A binder to this site on the bacterial ribonuclease VapC faces a mixed chemical problem: the largely helical surface combines aromatic side chains, scattered carboxylates and a cluster of arginines. Covering nonpolar groups releases water, whereas burying a charge is costly unless it finds a partner.

The target sequence was: MIGLDTNVLARYYVADTADAESARQREAARRLIDSGAPLAVSKTALLELEWVMRGYYEFDPGRILRALRHLLALPYVEIEDRAAVEAALSHYESGLDFADAMHHAAYRQCRAMATFDDRRFARRAKRMGLTPPVVQPT

The starting design, a 70-residue helical minibinder, was: MSEEEFEDALDDYLDAFRVELRYFLVAVRWQLKYGHASPEENREAIRHLARRFQRKARRLLRRFLREISQ

Predicted structure:
């Protein structure tokens, strides 16, 4: 089982071959990911990948979503907390910030998520009908 | 505009600004670590990223100021 770092995933999904080293790294990433070897991807690697794709490469959320769903569909890739990641991708598609979606989805088996961020996140979660409900500690 | 409407507008602005700042800072770090560029090329790339962030930050601030002027 080989764990994939964000830079390997970025080389695989982004055609940024401005120099020989980038091109070499992209080919190496393609060989590894297309090899059929057992691979693992952490939730933090997925989070960082979205940040890089949005911030550095200026991909729109739709393109990023397609890349992340493709990765999740690879049969030999094990995704940390797959059910939570899938829920987060659905909320991301609906317009929620990916970090918020991933954070909330980690609690999907809880009866509630408690936060003091009651005006921004709690109201947004209620408006979107997210489960579990987001509540403020009293 | 009600007090609640003002607070909502302010929260939306601050959230959007935080998100754009995060993307900018990540982009700078990524350029330095994985951009495979000379020091001169890195400085130019960071100037480009900074100008991009400035445009987005100005757009967010202008939208906020328009909303609270109503």

All structures and binding outcomes here were predicted from models of the interface, not measured. In each round a script changed the binder's running best, and only improvements were carried forward.

## Round 1

D11->E + Y34->F altered an aspartate paired with target R119 and a tyrosine hydrogen-bonded to target N7 and R11. The pair was predicted to be neutral. Both new residues retained some packing but lost those polar bonds, which therefore seemed dispensable.

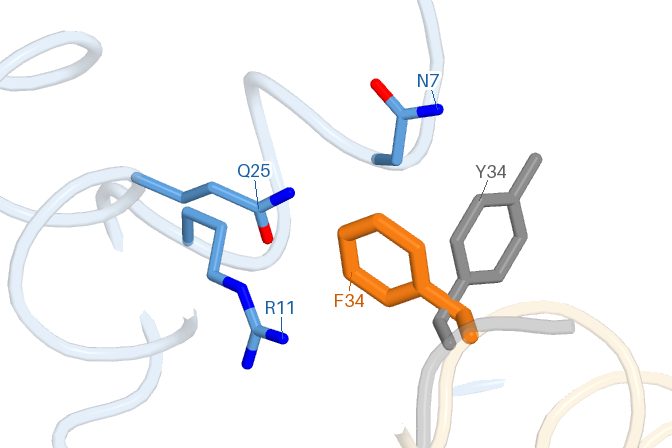
Y34->F near target N7 and R11, with the old side chain gray, the new orange and target residues blue. Dashes in these pictures mark polar contacts in a single prediction; the text counts only contacts that most of the models share.

## Round 2

V19->K replaced a valine that grazed target D97. Computed binding went up, and the change was kept. The lysine lay against D97 and formed a salt bridge with target D100, suggesting that its reach and charge suited this acidic patch.

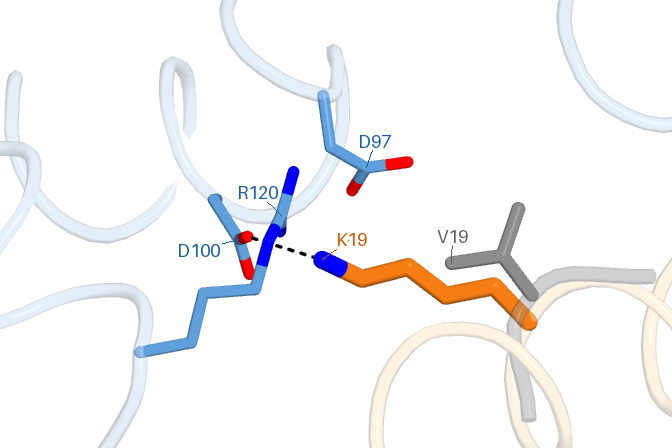
V19->K near target D97, D100 and R120.

## Round 3

V26->N + W30->H changed a valine resting on target W51 and V52, and a tryptophan spanning target T6, N7, A10, V52 and Y56. Computed binding went down sharply. The asparagine kept only W51, and the histidine only V52 and Y56, probably leaving nonpolar surface poorly covered.

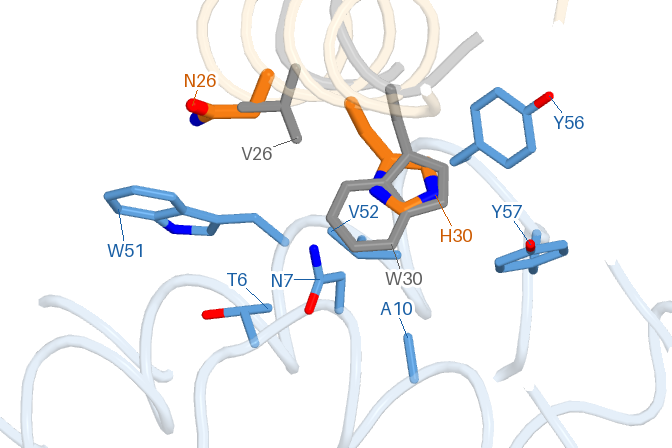
V26->N + W30->H near target W51, V52 and Y56.

## Round 4

W30->F changed that tryptophan alone and was predicted to impair binding. Phenylalanine touched target V52, Y56 and Y57 but missed T6, N7 and A10. A single ring was apparently too small to bridge both groups.

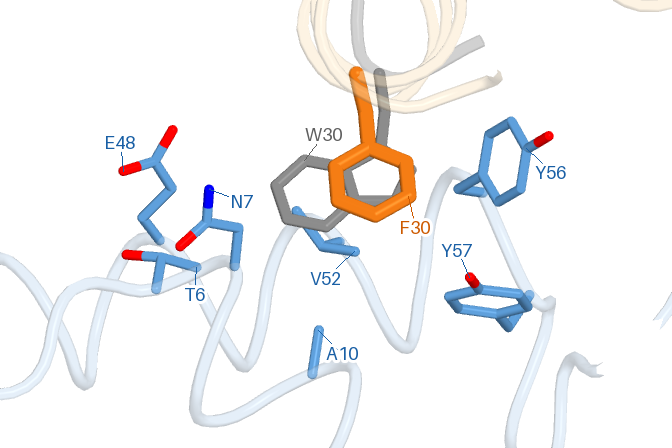
W30->F near target N7, A10, V52 and Y56.

## Round 5

D15->Y + Y23->D + W30->Y replaced an aspartate paired with target R120, a tyrosine contacting target E50, W51, R54 and G55, and the same tryptophan. The set was computed to be strongly unfavorable. No reliable bound arrangement emerged, so contacts could not explain the loss.

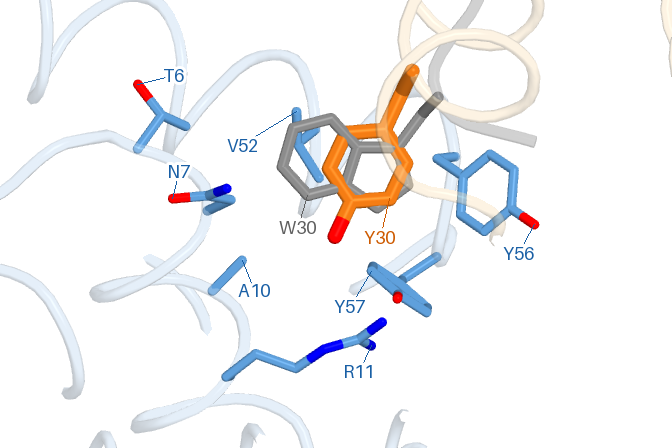
W30->Y near target N7, A10, V52 and Y56.

## Round 6

Y23->Q changed only the tyrosine, which hydrogen-bonded to target E50 and lay against W51, R54 and G55. This was predicted to be highly deleterious. Glutamine bonded to the G55 backbone but lost E50 and W51, while binder R22 lost its salt bridge to target D97. The site probably favored a ring and hydroxyl together.

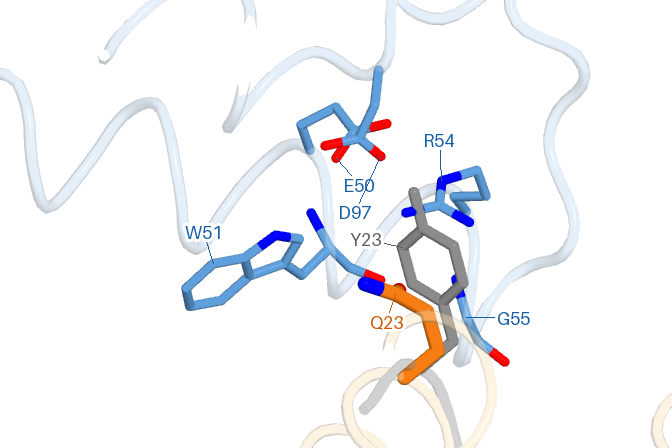
Y23->Q near target E50, W51, R54 and G55.

## Round 7

D8->S + D15->V + R18->S replaced aspartates paired with target R123 and R120, respectively, and an arginine without a steady partner. Computed binding went down. Both salt bridges disappeared, as did one from binder D12 to R123, suggesting that the arginine cluster favored some opposing charge.

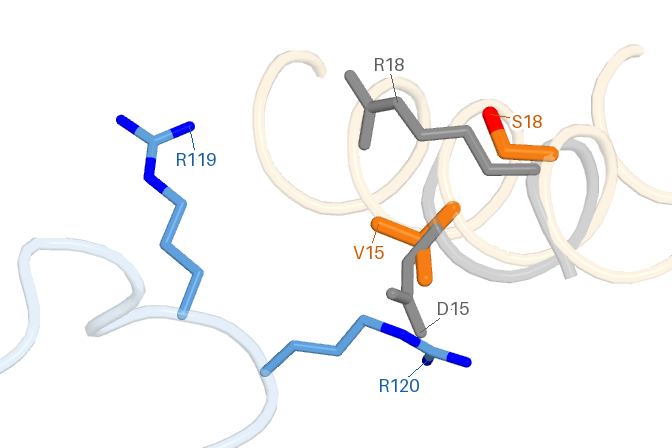
D15->V + R18->S near target R119 and R120.

## Round 8

G35->Q + H48->F altered a loop glycine that brushed target D19 and Y56, and a second-helix histidine without lasting target contact. The pair was predicted to be beneficial and joined the running best. Glutamine hydrogen-bonded to target D16 and Y56, while binder W30 and H36 gained bonds to target Y57 and D19, respectively. This network may explain the gain, although the phenylalanine, still without a partner, could have contributed indirectly.

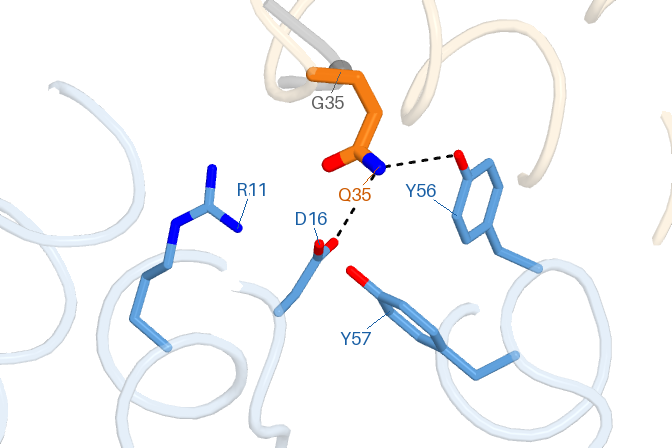
G35->Q near target D16, Y56 and Y57.

## Round 9

D11->E + D12->R changed one aspartate touching target R119 and another that touched R120 and paired with R123. The result was computed to be unfavorable. The glutamate approached target D117, and the new arginine found no steady contact. Like-charge repulsion at either position was a plausible cause.

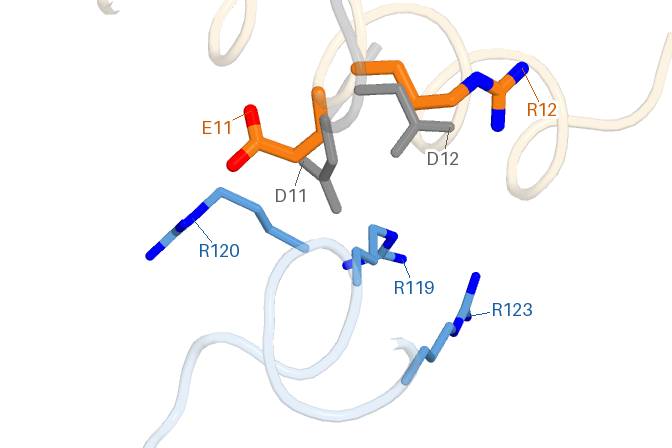
D11->E + D12->R near target R119, R120 and R123.

## Round 10

D12->Y + L49->W replaced that second aspartate and a leucine that skimmed target Y56. Together they were predicted to impair binding severely. The new rings met target R120 and Y56, respectively, but the R123 salt bridge vanished, along with hydrogen bonds to target N7 and Y56. Added bulk apparently could not repay these losses.

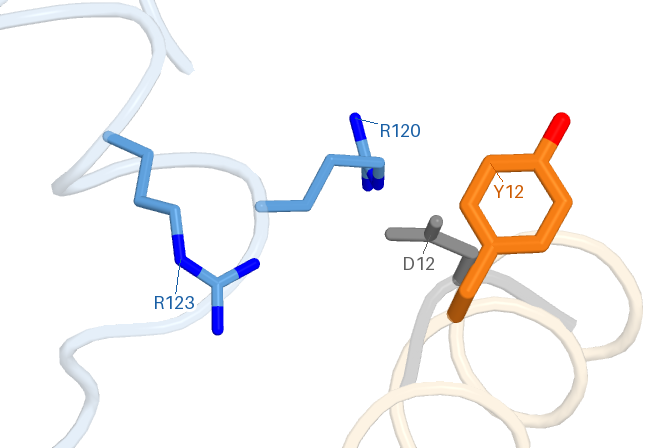
D12->Y near target R120 and R123.

## Round 11

D12->L + A27->L + K56->L changed residues paired with target R123, resting on Y56 and paired with E58, respectively. Computed binding went down steeply, and the binder could not be placed with confidence. Lost charge pairs or crowding at the alanine site might have been responsible.

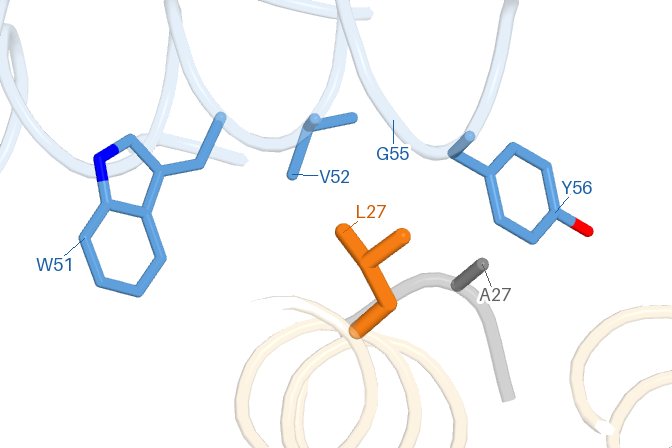
A27->L near target W51, V52, G55 and Y56.

## Round 12

K19->L + R52->Y replaced the lysine paired with target D100 and an arginine bonded to target E58 and the G55 backbone. The combination was predicted to be strongly deleterious. Leucine still touched target D97, and tyrosine E58, but both salt bridges and the backbone bond were gone, suggesting that packing alone was insufficient.

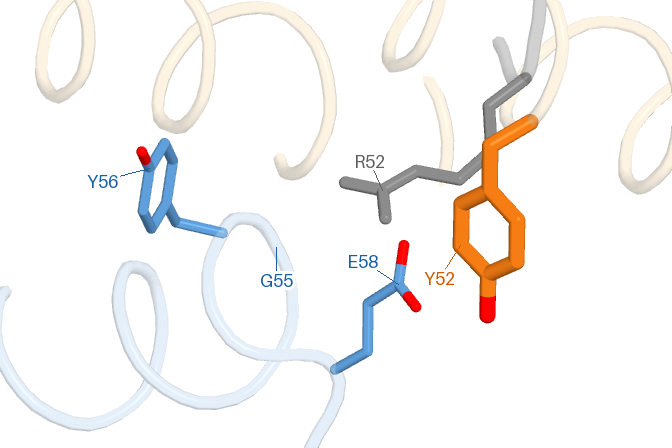
R52->Y near target G55, Y56 and E58.

## Round 13

K19->H + R52->N exchanged the same partners of target D100 and E58 for polar residues. Computed binding again went far down. Histidine touched target D97 and asparagine hydrogen-bonded to E58, but neither formed a salt bridge. At least one position probably needed a long, positive side chain.

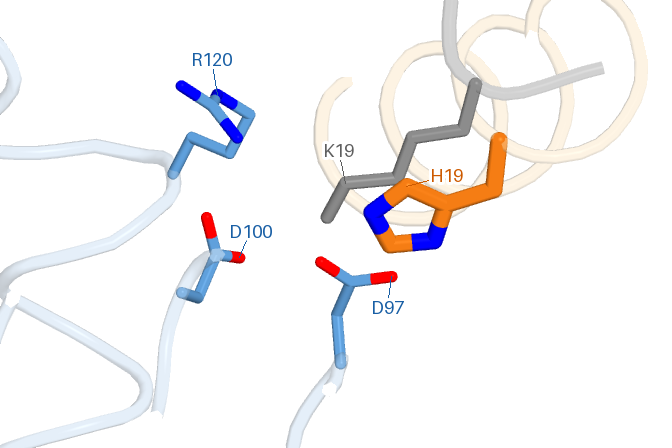
K19->H near target D97, D100 and R120.

## Round 14

D8->N removed the charge from an aspartate paired with target R123. The change was predicted to be neutral. Asparagine stayed against R123 and hydrogen-bonded to it, apparently an adequate substitute for the salt bridge.

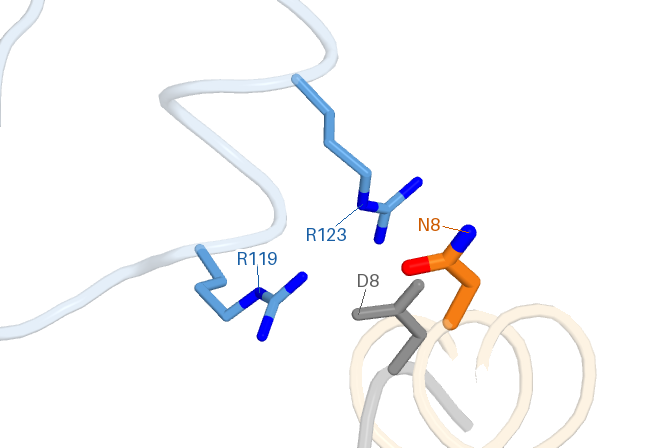
D8->N near target R119 and R123.

## Round 15

D8->N + Y34->H + R47->E changed that aspartate, the tyrosine contacting target N7 and R11, and an arginine lacking steady target contact. The set was predicted to improve binding, and all three were kept. Asparagine again bonded to target R123, histidine retained the tyrosine's contacts except the N7 hydrogen bond, and glutamate found no partner. Binder L49 also settled against target Y56. Since D8->N alone was neutral, the gain probably involved the other changes, but the contacts did not clearly explain it.

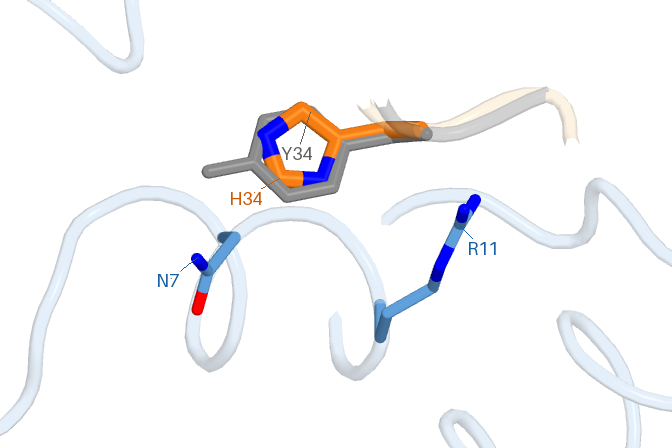
Y34->H near target N7 and R11.

## Round 16

W30->Y + Q31->F replaced the bridging tryptophan and a glutamine hydrogen-bonded to target Y56. This was computed to be highly unfavorable. Tyrosine lost target N7, A10 and the bond to Y57, while phenylalanine scarcely reached Y56. The shorter span at position 30 likely contributed, as with the other single rings.

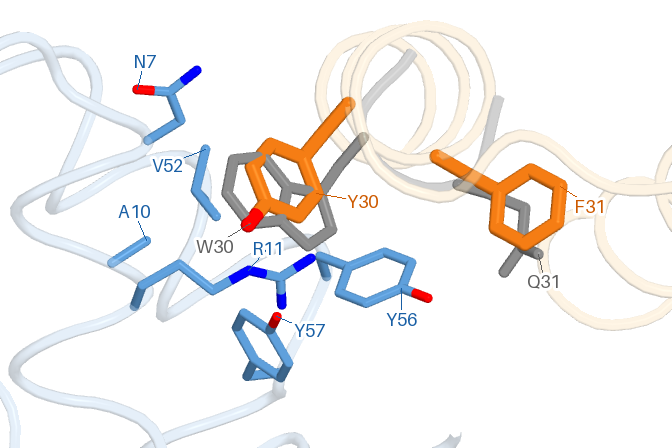
W30->Y + Q31->F near target N7, A10, Y56 and Y57.

## Round 17

N8->V replaced the asparagine hydrogen-bonded to target R123. Computed binding was essentially unchanged, and the running best stood. Valine still touched R123, suggesting that a polar bond was optional here.

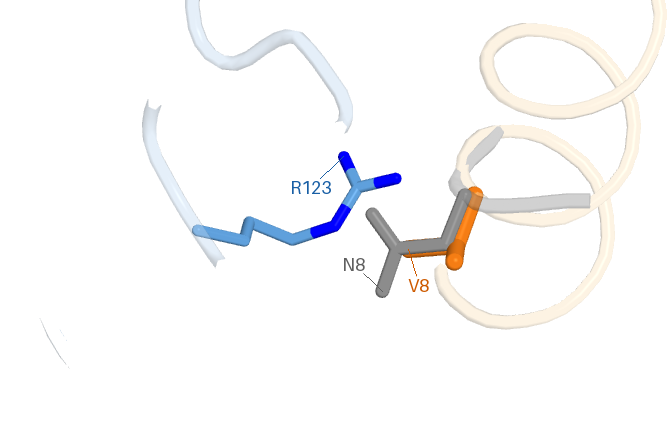
N8->V near target R123.

## The resulting design

The overall best carried D8->N + V19->K + Y34->H + G35->Q + R47->E + H48->F and was predicted to bind far better than the starting design, with a confidently modelled interface.

Its sequence was: MSEEEFENALDDYLDAFRKELRYFLVAVRWQLKHQHASPEENREAIEFLARRFQRKARRLLRRFLREISQ

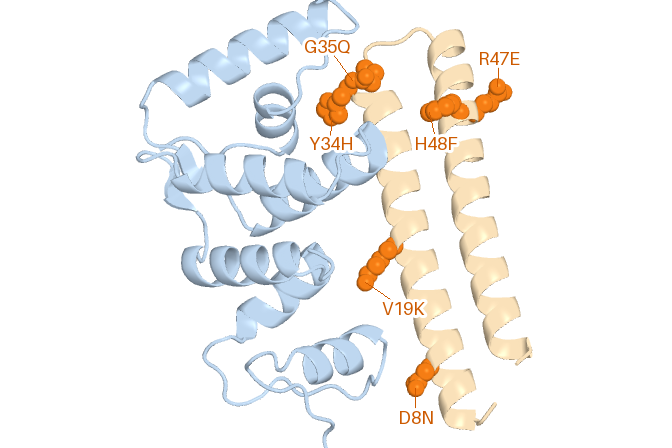
The final complex, with the target pale blue, the binder pale orange and side chains differing from the start as orange spheres.

The predictions favored an aromatic core on the binder's first helix, with W30 reaching from target N7 and A10 to V52, Y56 and Y57, and binder Y23 engaging target E50 and W51. They also favored lysine at binder position 19, opposite target D97 and D100. Single changes supported all three preferences.

Combined changes pointed, less certainly, to nonpolar V26, small A27, hydrogen-bonding Q31 and Q35, and positive R52 in the binder, with acidic D12 facing the target's arginines. Binder positions 8 and 34 tolerated variety. The predictions disfavored shrinking the aromatic anchors, removing several acids near the arginine cluster, and trading the charges at binder positions 12, 19 and 52 for neutral side chains.